The target is a bacterial DUF5615 domain-containing protein: MRIPKFITDVNVEKGVVDFLRDEGYDVKWVADLDVAMSDQRLLDLANKEQRILVTNDKDFGELTFLQKKLSVGIILIRIKGRKASDKVKLTKKLLQDHSDRLPNHFVVVSRTKFRFIPMGRSQ

The starting design is a 91-residue helical minibinder: SMTPLEQLKDELKGIKKKLKEGMSKEEADEYAYVFYLLGDLFFAEMKDQKELKKKLTKALIALYKNPGSKEIAKEVIKYVKKVIKEYKKQQ

A model of the two together, with the target as the first chain:
């Protein structure tokens, strides 16, 4: 299993990005690159570099998954009204227990449960 | 790891349990979202299921808007079961 690479949209908290980088992952954060980067350019970069998308945006995650714009992997953090530290804790648990299940899955992170939805059956 | 069919069946078991125990707004929102995503995965593999897709989508929207409704949750369960049945028929 390859070590995953990540790309995070502008709205993912710095604490989550810092955690992933501190754990040694290759993370591109849209806020470091171009805060006005379009969703399409983000997805083009993610596909080109084989990066798993990390997002807080339910609609962006849903559209990306349903329109098959990214097959590498998506992690949607669906934790309404919670601090970055709570998101870090859940991301840490996800990586510790399930890192081998991240490729080719739409992962939905909630307060009590991780769901791993396969991103299609092609290839 | 679970197959998509095993995962869909597991989510069905979960929503049935929450119907009996009581389902929070957050849980109903999560089920609506997950059944929508899983449903779309199966509809992509099936022929000519436009009416079933419309009925499930309408029920999921209704569940999202009325998370305490046992009637709507039962309707979601009914249509998800039909998705499973039809998917297996077309295999």
């Amino acid at each position: 299993m390859r070590i995953p690479k990540f790309i995070t949209d502008v709205n993912v908290e710095k604490g989550v990005v810092d955690f992933l980088r501190d754990e040694g992952y290759d993370v591109k954060w849209v806020a470091d690159l171009d805060v006005a980067m379009s969703d399409q350019r983000l997805l083009d970069l993610a596909n080109k570099e084989q990066r798993i998308l990390v997002t807080n945006d339910k609609d962006f995650g849903e559209l990306t998954f349903l329109q098959k714009k990214l097959s590498v992997g998506i992690i949607l953090i669906r934790i309404k009204g919670r601090k970055a530290s709570d998101k870090v804790k859940l991301t840490k648990k996800l990586l510790q227990d399930h890192s081998d299940r991240l490729p080719n899955h739409f992962v939905v992170v909630s307060r009590t449960k991780f769901r791993f939805i396969p991103m299609g059956r092609s290839q | 790891s679970m197959t998509p069919l095993e995962q869909l069946k597991d989510e069905l078991k979960g929503i049935k349990k929450k119907l009996k125990e009581g389902m929070s707004k957050e849980e109903a929102d999560e089920y609506a979202y997950v059944f929508y995503l899983l449903g779309d995965l199966f509809f992509a593999e099936m022929k000519d299921q436009k009416e079933l897709k419309k009925k499930l989508t309408k029920a999921l929207i209704a569940l999202y808007k009325n998370p305490g409704s046992k009637e709507i949750a039962k309707e979601v369960i009914k249509y998800v079961k039909k998705v499973i049945k039809e998917y297996k028929k077309q295999q």

The site spans a sheet and a neighbouring helix. The target's strands offer hydrophobic Leu76, Phe106 and Ile117, with positively charged Arg78, Arg111 and Arg115 nearby, while the helical side includes the stretch from Phe60 to Gln67. The binder lays its second helix across this surface, supported by its first. All structures here are computed, so every effect on binding is a prediction and none is a measurement.

## Mutant 1: position 45

Swapping glutamate 45 to aspartate is predicted to be tolerated, with no clear gain. Glu45 has no steady partner, whereas Asp45 forms a salt bridge with target Arg121. Meanwhile binder Gln7 loses contact with target Ile117. The starting design remains the baseline, the best so far, on which the next mutant is built.

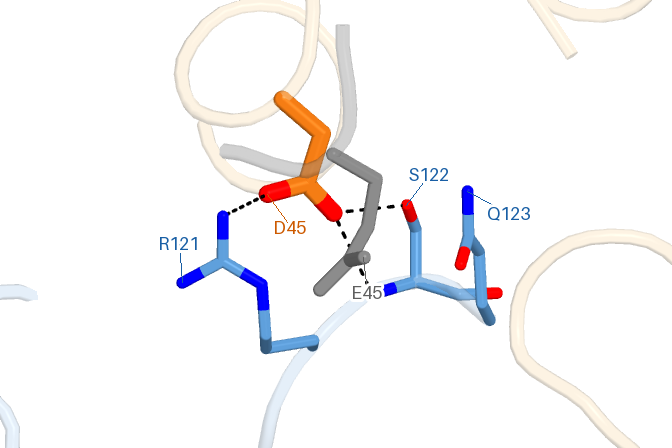
Glutamate 45 (gray) to aspartate (orange), with target Arg121, Ser122 and Gln123 in blue. The close-ups each come from a single predicted structure, whose polar contacts are dashed; some don't hold up in repeat predictions, and the text doesn't count them.

## Mutant 2: position 30

Changing glutamate 30 to aspartate is predicted to strengthen binding. Glu30 lies against target Ser110 and pairs with Arg115; Asp30 pairs with target Arg78 instead. Binder Gln7 again leaves target Ile117. Since the charge is unchanged, the benefit probably comes from where the shorter side chain puts it. Asp30 joins the baseline.

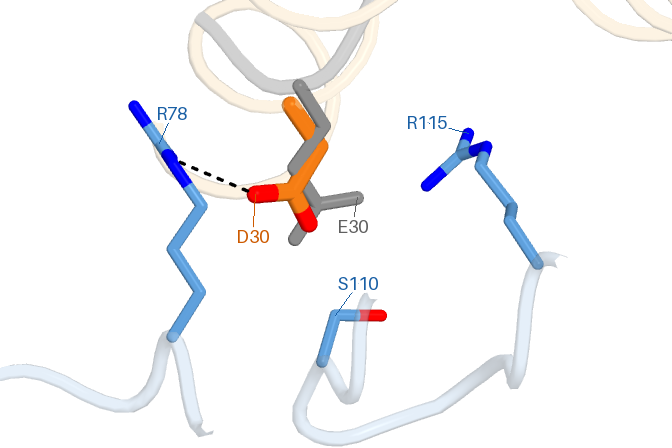
Glutamate 30 to aspartate, with target Arg78, Ser110 and Arg115.

## Mutant 3: positions 29 and 41

Together, aspartate 29 to glutamine and leucine 41 to phenylalanine give a better predicted binder. Gln29 replaces a salt bridge to target Arg78 with a hydrogen bond, and residue 41 moves from target Phe65 to Gly120. The whole pose shifts: binder Gln7 now hydrogen-bonds to the backbone of target Phe116, and binder Tyr33 reaches target Asp57 and Phe60. Both swaps carry forward, though this mutant alone cannot divide the credit.

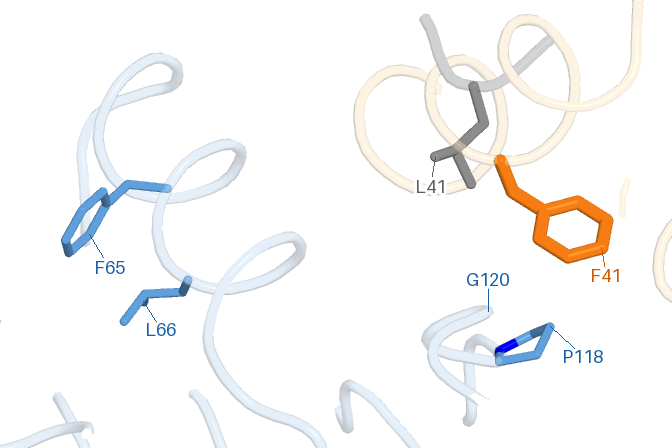
Leucine 41 to phenylalanine, with target Phe65, Leu66, Pro118 and Gly120.

## Mutant 4: positions 33 and 37

Combining tyrosine 33 to glutamate with leucine 37 to lysine is predicted to be severely damaging. In the baseline, Tyr33 contacts target Phe60, Leu63, Leu76 and Arg78, while Leu37 covers target Leu63, Gln67, Phe106 and Ile117. The mutant cannot be placed reliably, so its contacts are unknown. Burying two charges on this largely hydrophobic surface is probably too costly, and neither swap is kept.

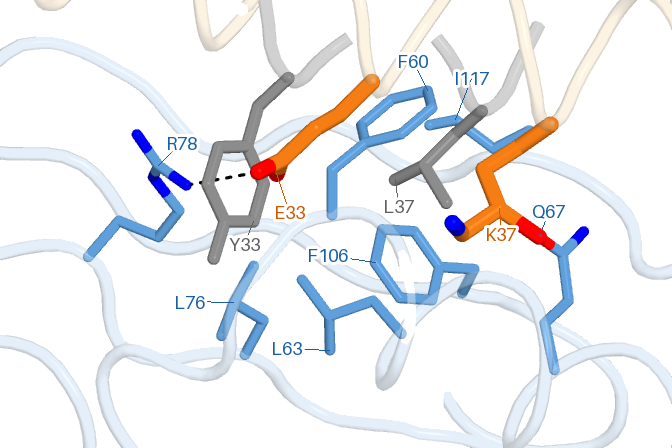
Tyrosine 33 to glutamate and leucine 37 to lysine, with target Phe60, Leu63, Arg78, Phe106 and Ile117.

## Mutant 5: positions 33 and 34

Tyrosine 33 to glutamate, now paired with valine 34 to serine, ranks lower than the baseline. Glu33 gains a salt bridge to target Arg78 but lacks the tyrosine's hydrogen bonds and its contact with target Leu76. Binder Asp30 loses its own bridge to that arginine, suggesting that the acids compete. Ser34 only grazes target Arg115 and Ile117, where valine sits snugly. Either swap could be responsible, and both are dropped.

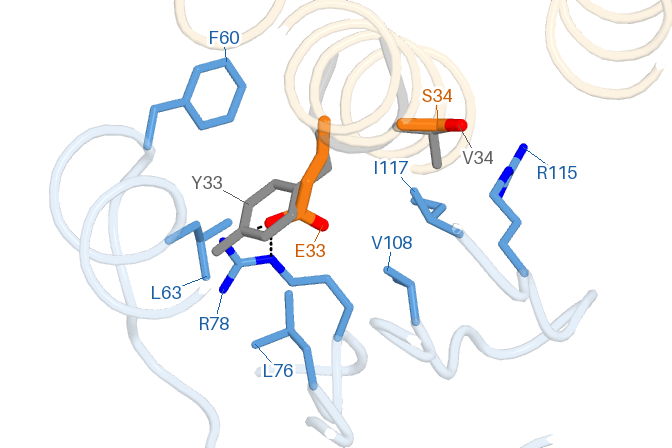
Tyrosine 33 to glutamate and valine 34 to serine, with target Leu76, Arg78, Arg115 and Ile117.

## Mutant 6: positions 31 and 40

Tyrosine 31 to glutamine plus aspartate 40 to serine is predicted to weaken binding greatly. Residue 31 only brushes target Arg115 before and after, and residue 40 trades a faint contact with target Gln67 for one with Leu66. The pose shifts, taking binder Tyr33 from target Asp57, Phe60 and Leu63 toward Lys58 and Glu62. The swapped residues' own contacts do not explain so large a loss. The baseline stands.

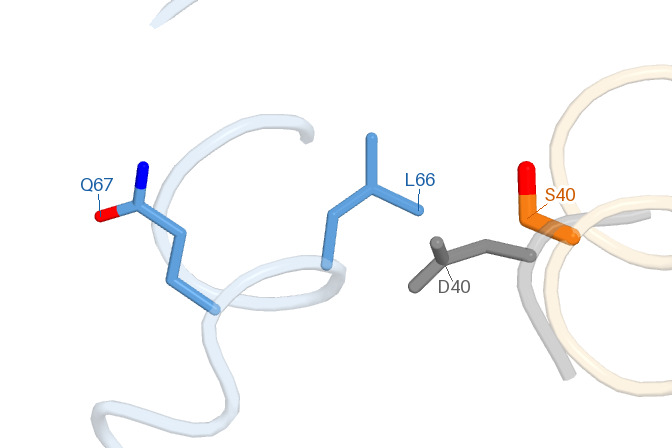
Aspartate 40 to serine, with target Leu66 and Gln67.

## Mutant 7: position 41

Returning phenylalanine 41 to leucine is predicted to be advantageous. Leu41 rests on target Pro118, where Phe41 meets Gly120. Binder Pro4 leaves that proline, and binder Leu60 gains contact with target Phe60. This new baseline differs from mutant 2 only by Gln29, so the glutamine helps without the phenylalanine.

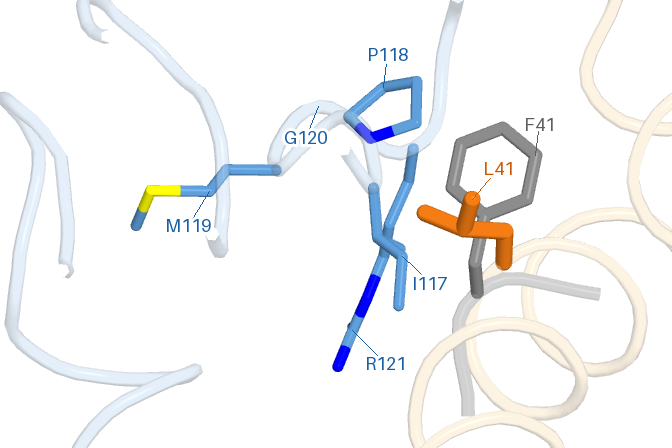
Phenylalanine 41 to leucine, with target Ile117 through Arg121.

## Mutant 8: positions 32 and 45

With alanine 32 to leucine and glutamate 45 to aspartate, the design is a poorer predicted binder. Leu32 presses on target Phe60, which alanine scarcely reaches, and Asp45 again pairs with target Arg121. However, binder Leu60 loses that phenylalanine, and binder Tyr36 loses its hydrogen bond to target Thr64. Because Asp45 is neutral in mutant 1, crowding by Leu32 is the likelier cause, though it is not tested alone. Neither swap stays.

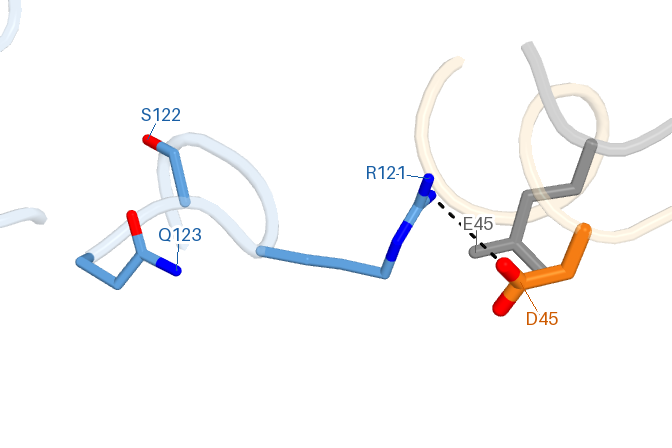
Glutamate 45 to aspartate, with target Arg121, Ser122 and Gln123.

## Mutant 9: positions 33 and 61

Tyrosine 33 to isoleucine with isoleucine 61 to lysine is expected to enhance affinity. Ile33 keeps target Leu63 and Arg78 but gives up the ring's other contacts and both hydrogen bonds. Lys61 lies against target Phe60 as isoleucine does, presumably through its aliphatic stem. Binder Val34 gains target Val108, and binder Tyr64 hydrogen-bonds to target Arg78. A smaller hydrophobic residue at 33 may let its neighbours settle closer, but the two swaps are not separated. Both enter the baseline.

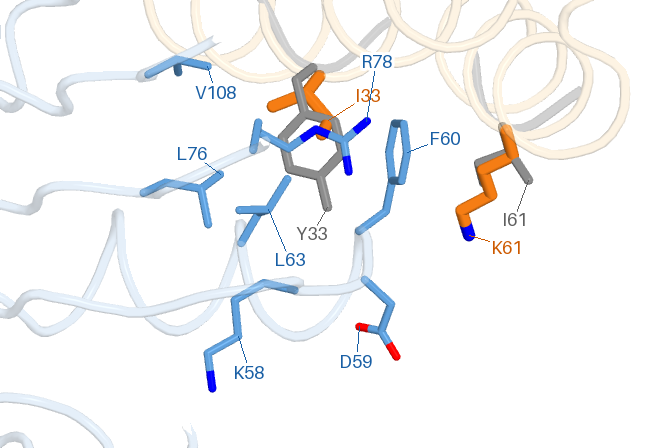
Tyrosine 33 to isoleucine and isoleucine 61 to lysine, with target Phe60, Leu63, Arg78 and Val108.

## Mutant 10: position 33

Swapping isoleucine 33 to proline is expected to reduce affinity. Pro33 touches target Gly61 and Phe106 in place of Leu63 and Arg78. Binder Tyr36 loses its hydrogen bond to the backbone of target Phe60, and binder Tyr64 lets go of target Phe60 and Arg78. Proline lacks the amide hydrogen a helix relies on, so it probably distorts the main binding helix. Ile33 stays.

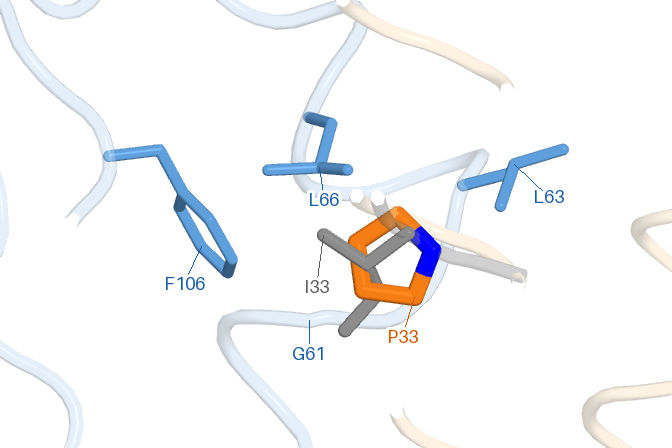
Isoleucine 33 to proline, with the old binder laid onto the new pose beside target Gly61, Leu63, Leu66 and Phe106.

## Mutant 11: position 64

Tyrosine 64 to aspartate ranks about level with the baseline, which is retained. Asp64 still contacts target Phe60 but lacks the hydrogen bond to target Arg78, suggesting that this bond is dispensable.

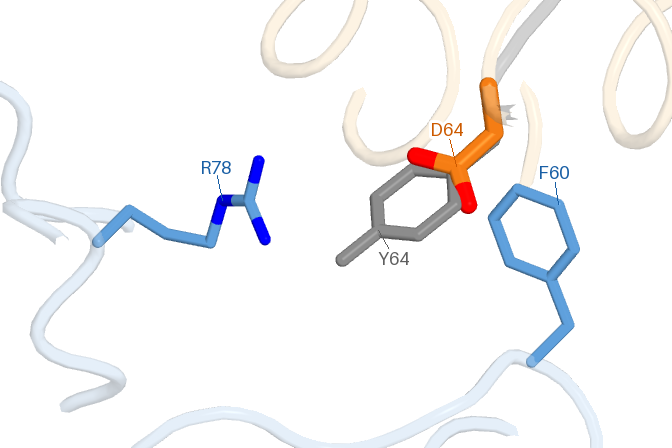
Tyrosine 64 to aspartate, with target Phe60 and Arg78.

## Mutant 12: position 41

Predicted binding hardly changes on swapping leucine 41 to isoleucine. Both isomers sit on target Pro118, which seems to accept either shape. Binder Val34 gains target Ile117 while binder Tyr36 loses target Leu63. The baseline keeps leucine.

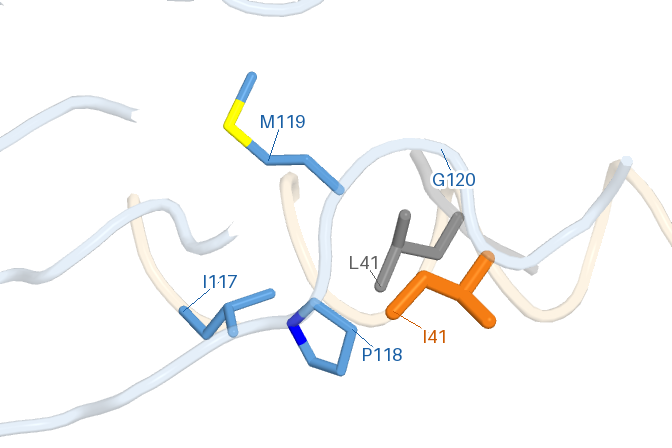
Leucine 41 to isoleucine, with target Ile117 through Gly120.

## Mutant 13: positions 30 and 60

Aspartate 30 to threonine and leucine 60 to isoleucine are predicted to be tolerated together. Thr30 holds target Arg78 by a hydrogen bond instead of a salt bridge, and Ile60 stays on target Phe60. New polar contacts from binder Asp10 and Glu26 may offset those contacts lost by binder Val34 and Tyr36. With no clear gain, the baseline is unchanged.

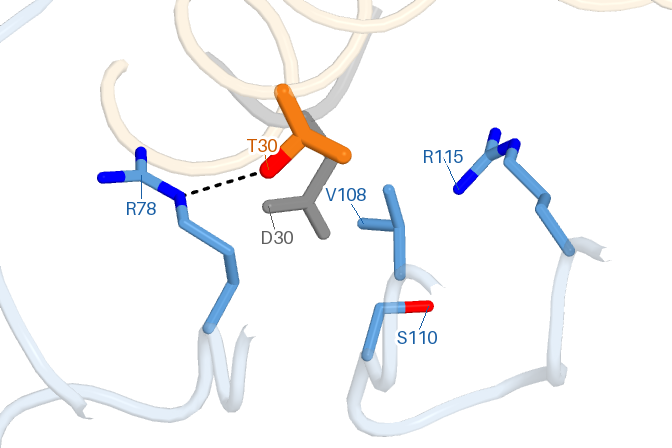
Aspartate 30 to threonine, with target Arg78, Val108, Ser110 and Arg115.

## Mutant 14: positions 29 and 34

The mutant carrying glutamine 29 to histidine and valine 34 to methionine ranks far lower. His29 loses the hydrogen bond to target Arg78. Met34 keeps target Val108 and Arg115 and adds Ile117, but binder Tyr36 and the Leu37 backbone lose hydrogen bonds to the target helix. The longer methionine may prop the surfaces apart, though the histidine could also contribute. Both swaps are dropped.

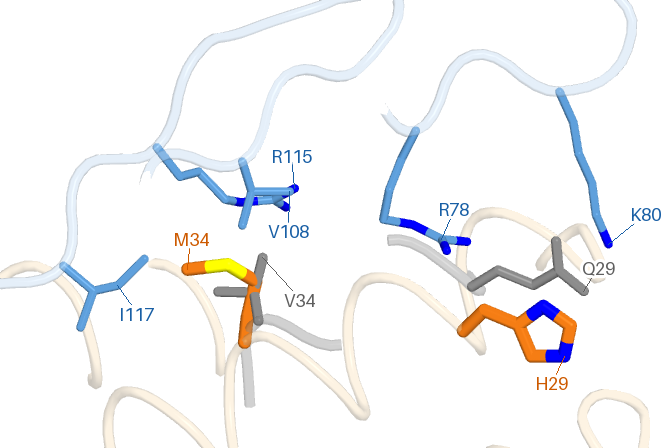
Glutamine 29 to histidine and valine 34 to methionine, with target Arg78, Val108, Arg115 and Ile117.

## Mutant 15: position 16

Lysine 16 to glutamate is expected to leave affinity about the same. Neither side chain has a lasting contact with the target, which probably explains why reversing the charge matters little. Binder Val34 gains target Ile117, and binder Tyr36 loses its hydrogen bond to target Phe60 and its contact with Leu63, so those losses need not be costly in themselves. Lys16 remains.

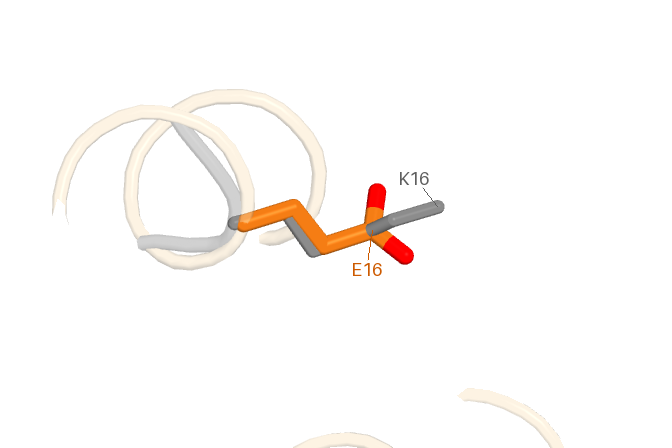
Lysine 16 to glutamate, with no target residue near enough to draw.

## Mutant 16: position 34

Changing valine 34 to tyrosine makes a far poorer predicted binder. Tyr34 contacts target Arg115 and Ile117 but loses Val108. Binder Gln7 loses its hydrogen bond to target Phe116, and binder Tyr36 again loosens from the target helix. The ring is probably too bulky for the space against the sheet, and valine is retained.

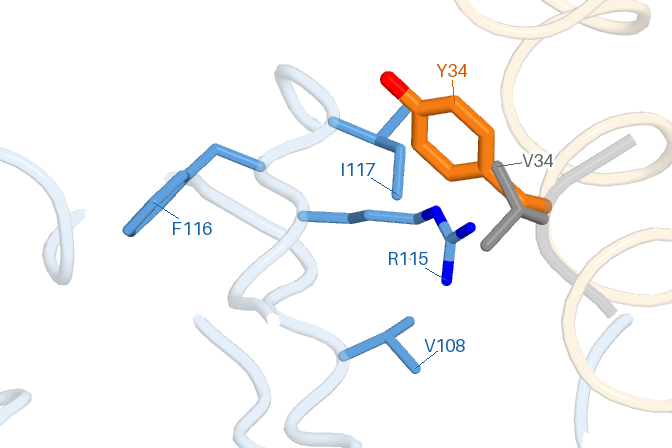
Valine 34 to tyrosine, with target Val108, Arg115, Phe116 and Ile117.

## The best design and what the target favors

Mutant 9 is the best overall, ranking far above the start with a confidently predicted interface. It carries aspartate 29 to glutamine, glutamate 30 to aspartate, tyrosine 33 to isoleucine and isoleucine 61 to lysine.

Its sequence is: SMTPLEQLKDELKGIKKKLKEGMSKEEAQDYAIVFYLLGDLFFAEMKDQKELKKKLTKALKALYKNPGSKEIAKEVIKYVKKVIKEYKKQQ

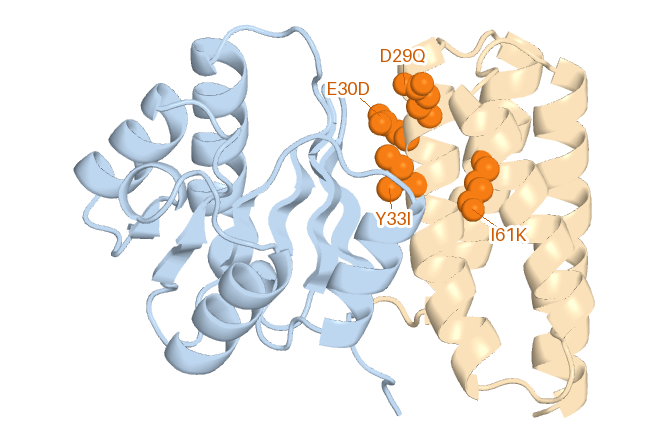
The final complex, with the target in pale blue, the binder in pale orange and side chains that differ from the start as orange spheres.

The predictions favor a second helix with a compact, aliphatic face: Ile33 on target Leu63 and Arg78, Val34 on target Val108 and Arg115, Leu37 on target Phe106 and Ile117, and leucine or isoleucine at 41 on target Pro118. Beside this face, they favor polar partners for target Arg78, namely glutamine at 29 and a short side chain at 30, either aspartate or, in one paired swap, threonine.

Around that core, binder Gln7, Glu11 and Glu26 engage target Phe116, Arg115 and Arg111 respectively, while binder Tyr36, Leu60, Lys61 and Tyr64 surround target Phe60. Binder positions 16, 45 and 64 accept the single swaps tried.

The predictions disfavor bulk at 34, proline at 33, and paired swaps that put charged or polar groups at 33, 34 and 37. They also caution against replacing binder Tyr31 and Asp40 together, however slight their contacts look, and against assuming that an extra salt bridge improves a design.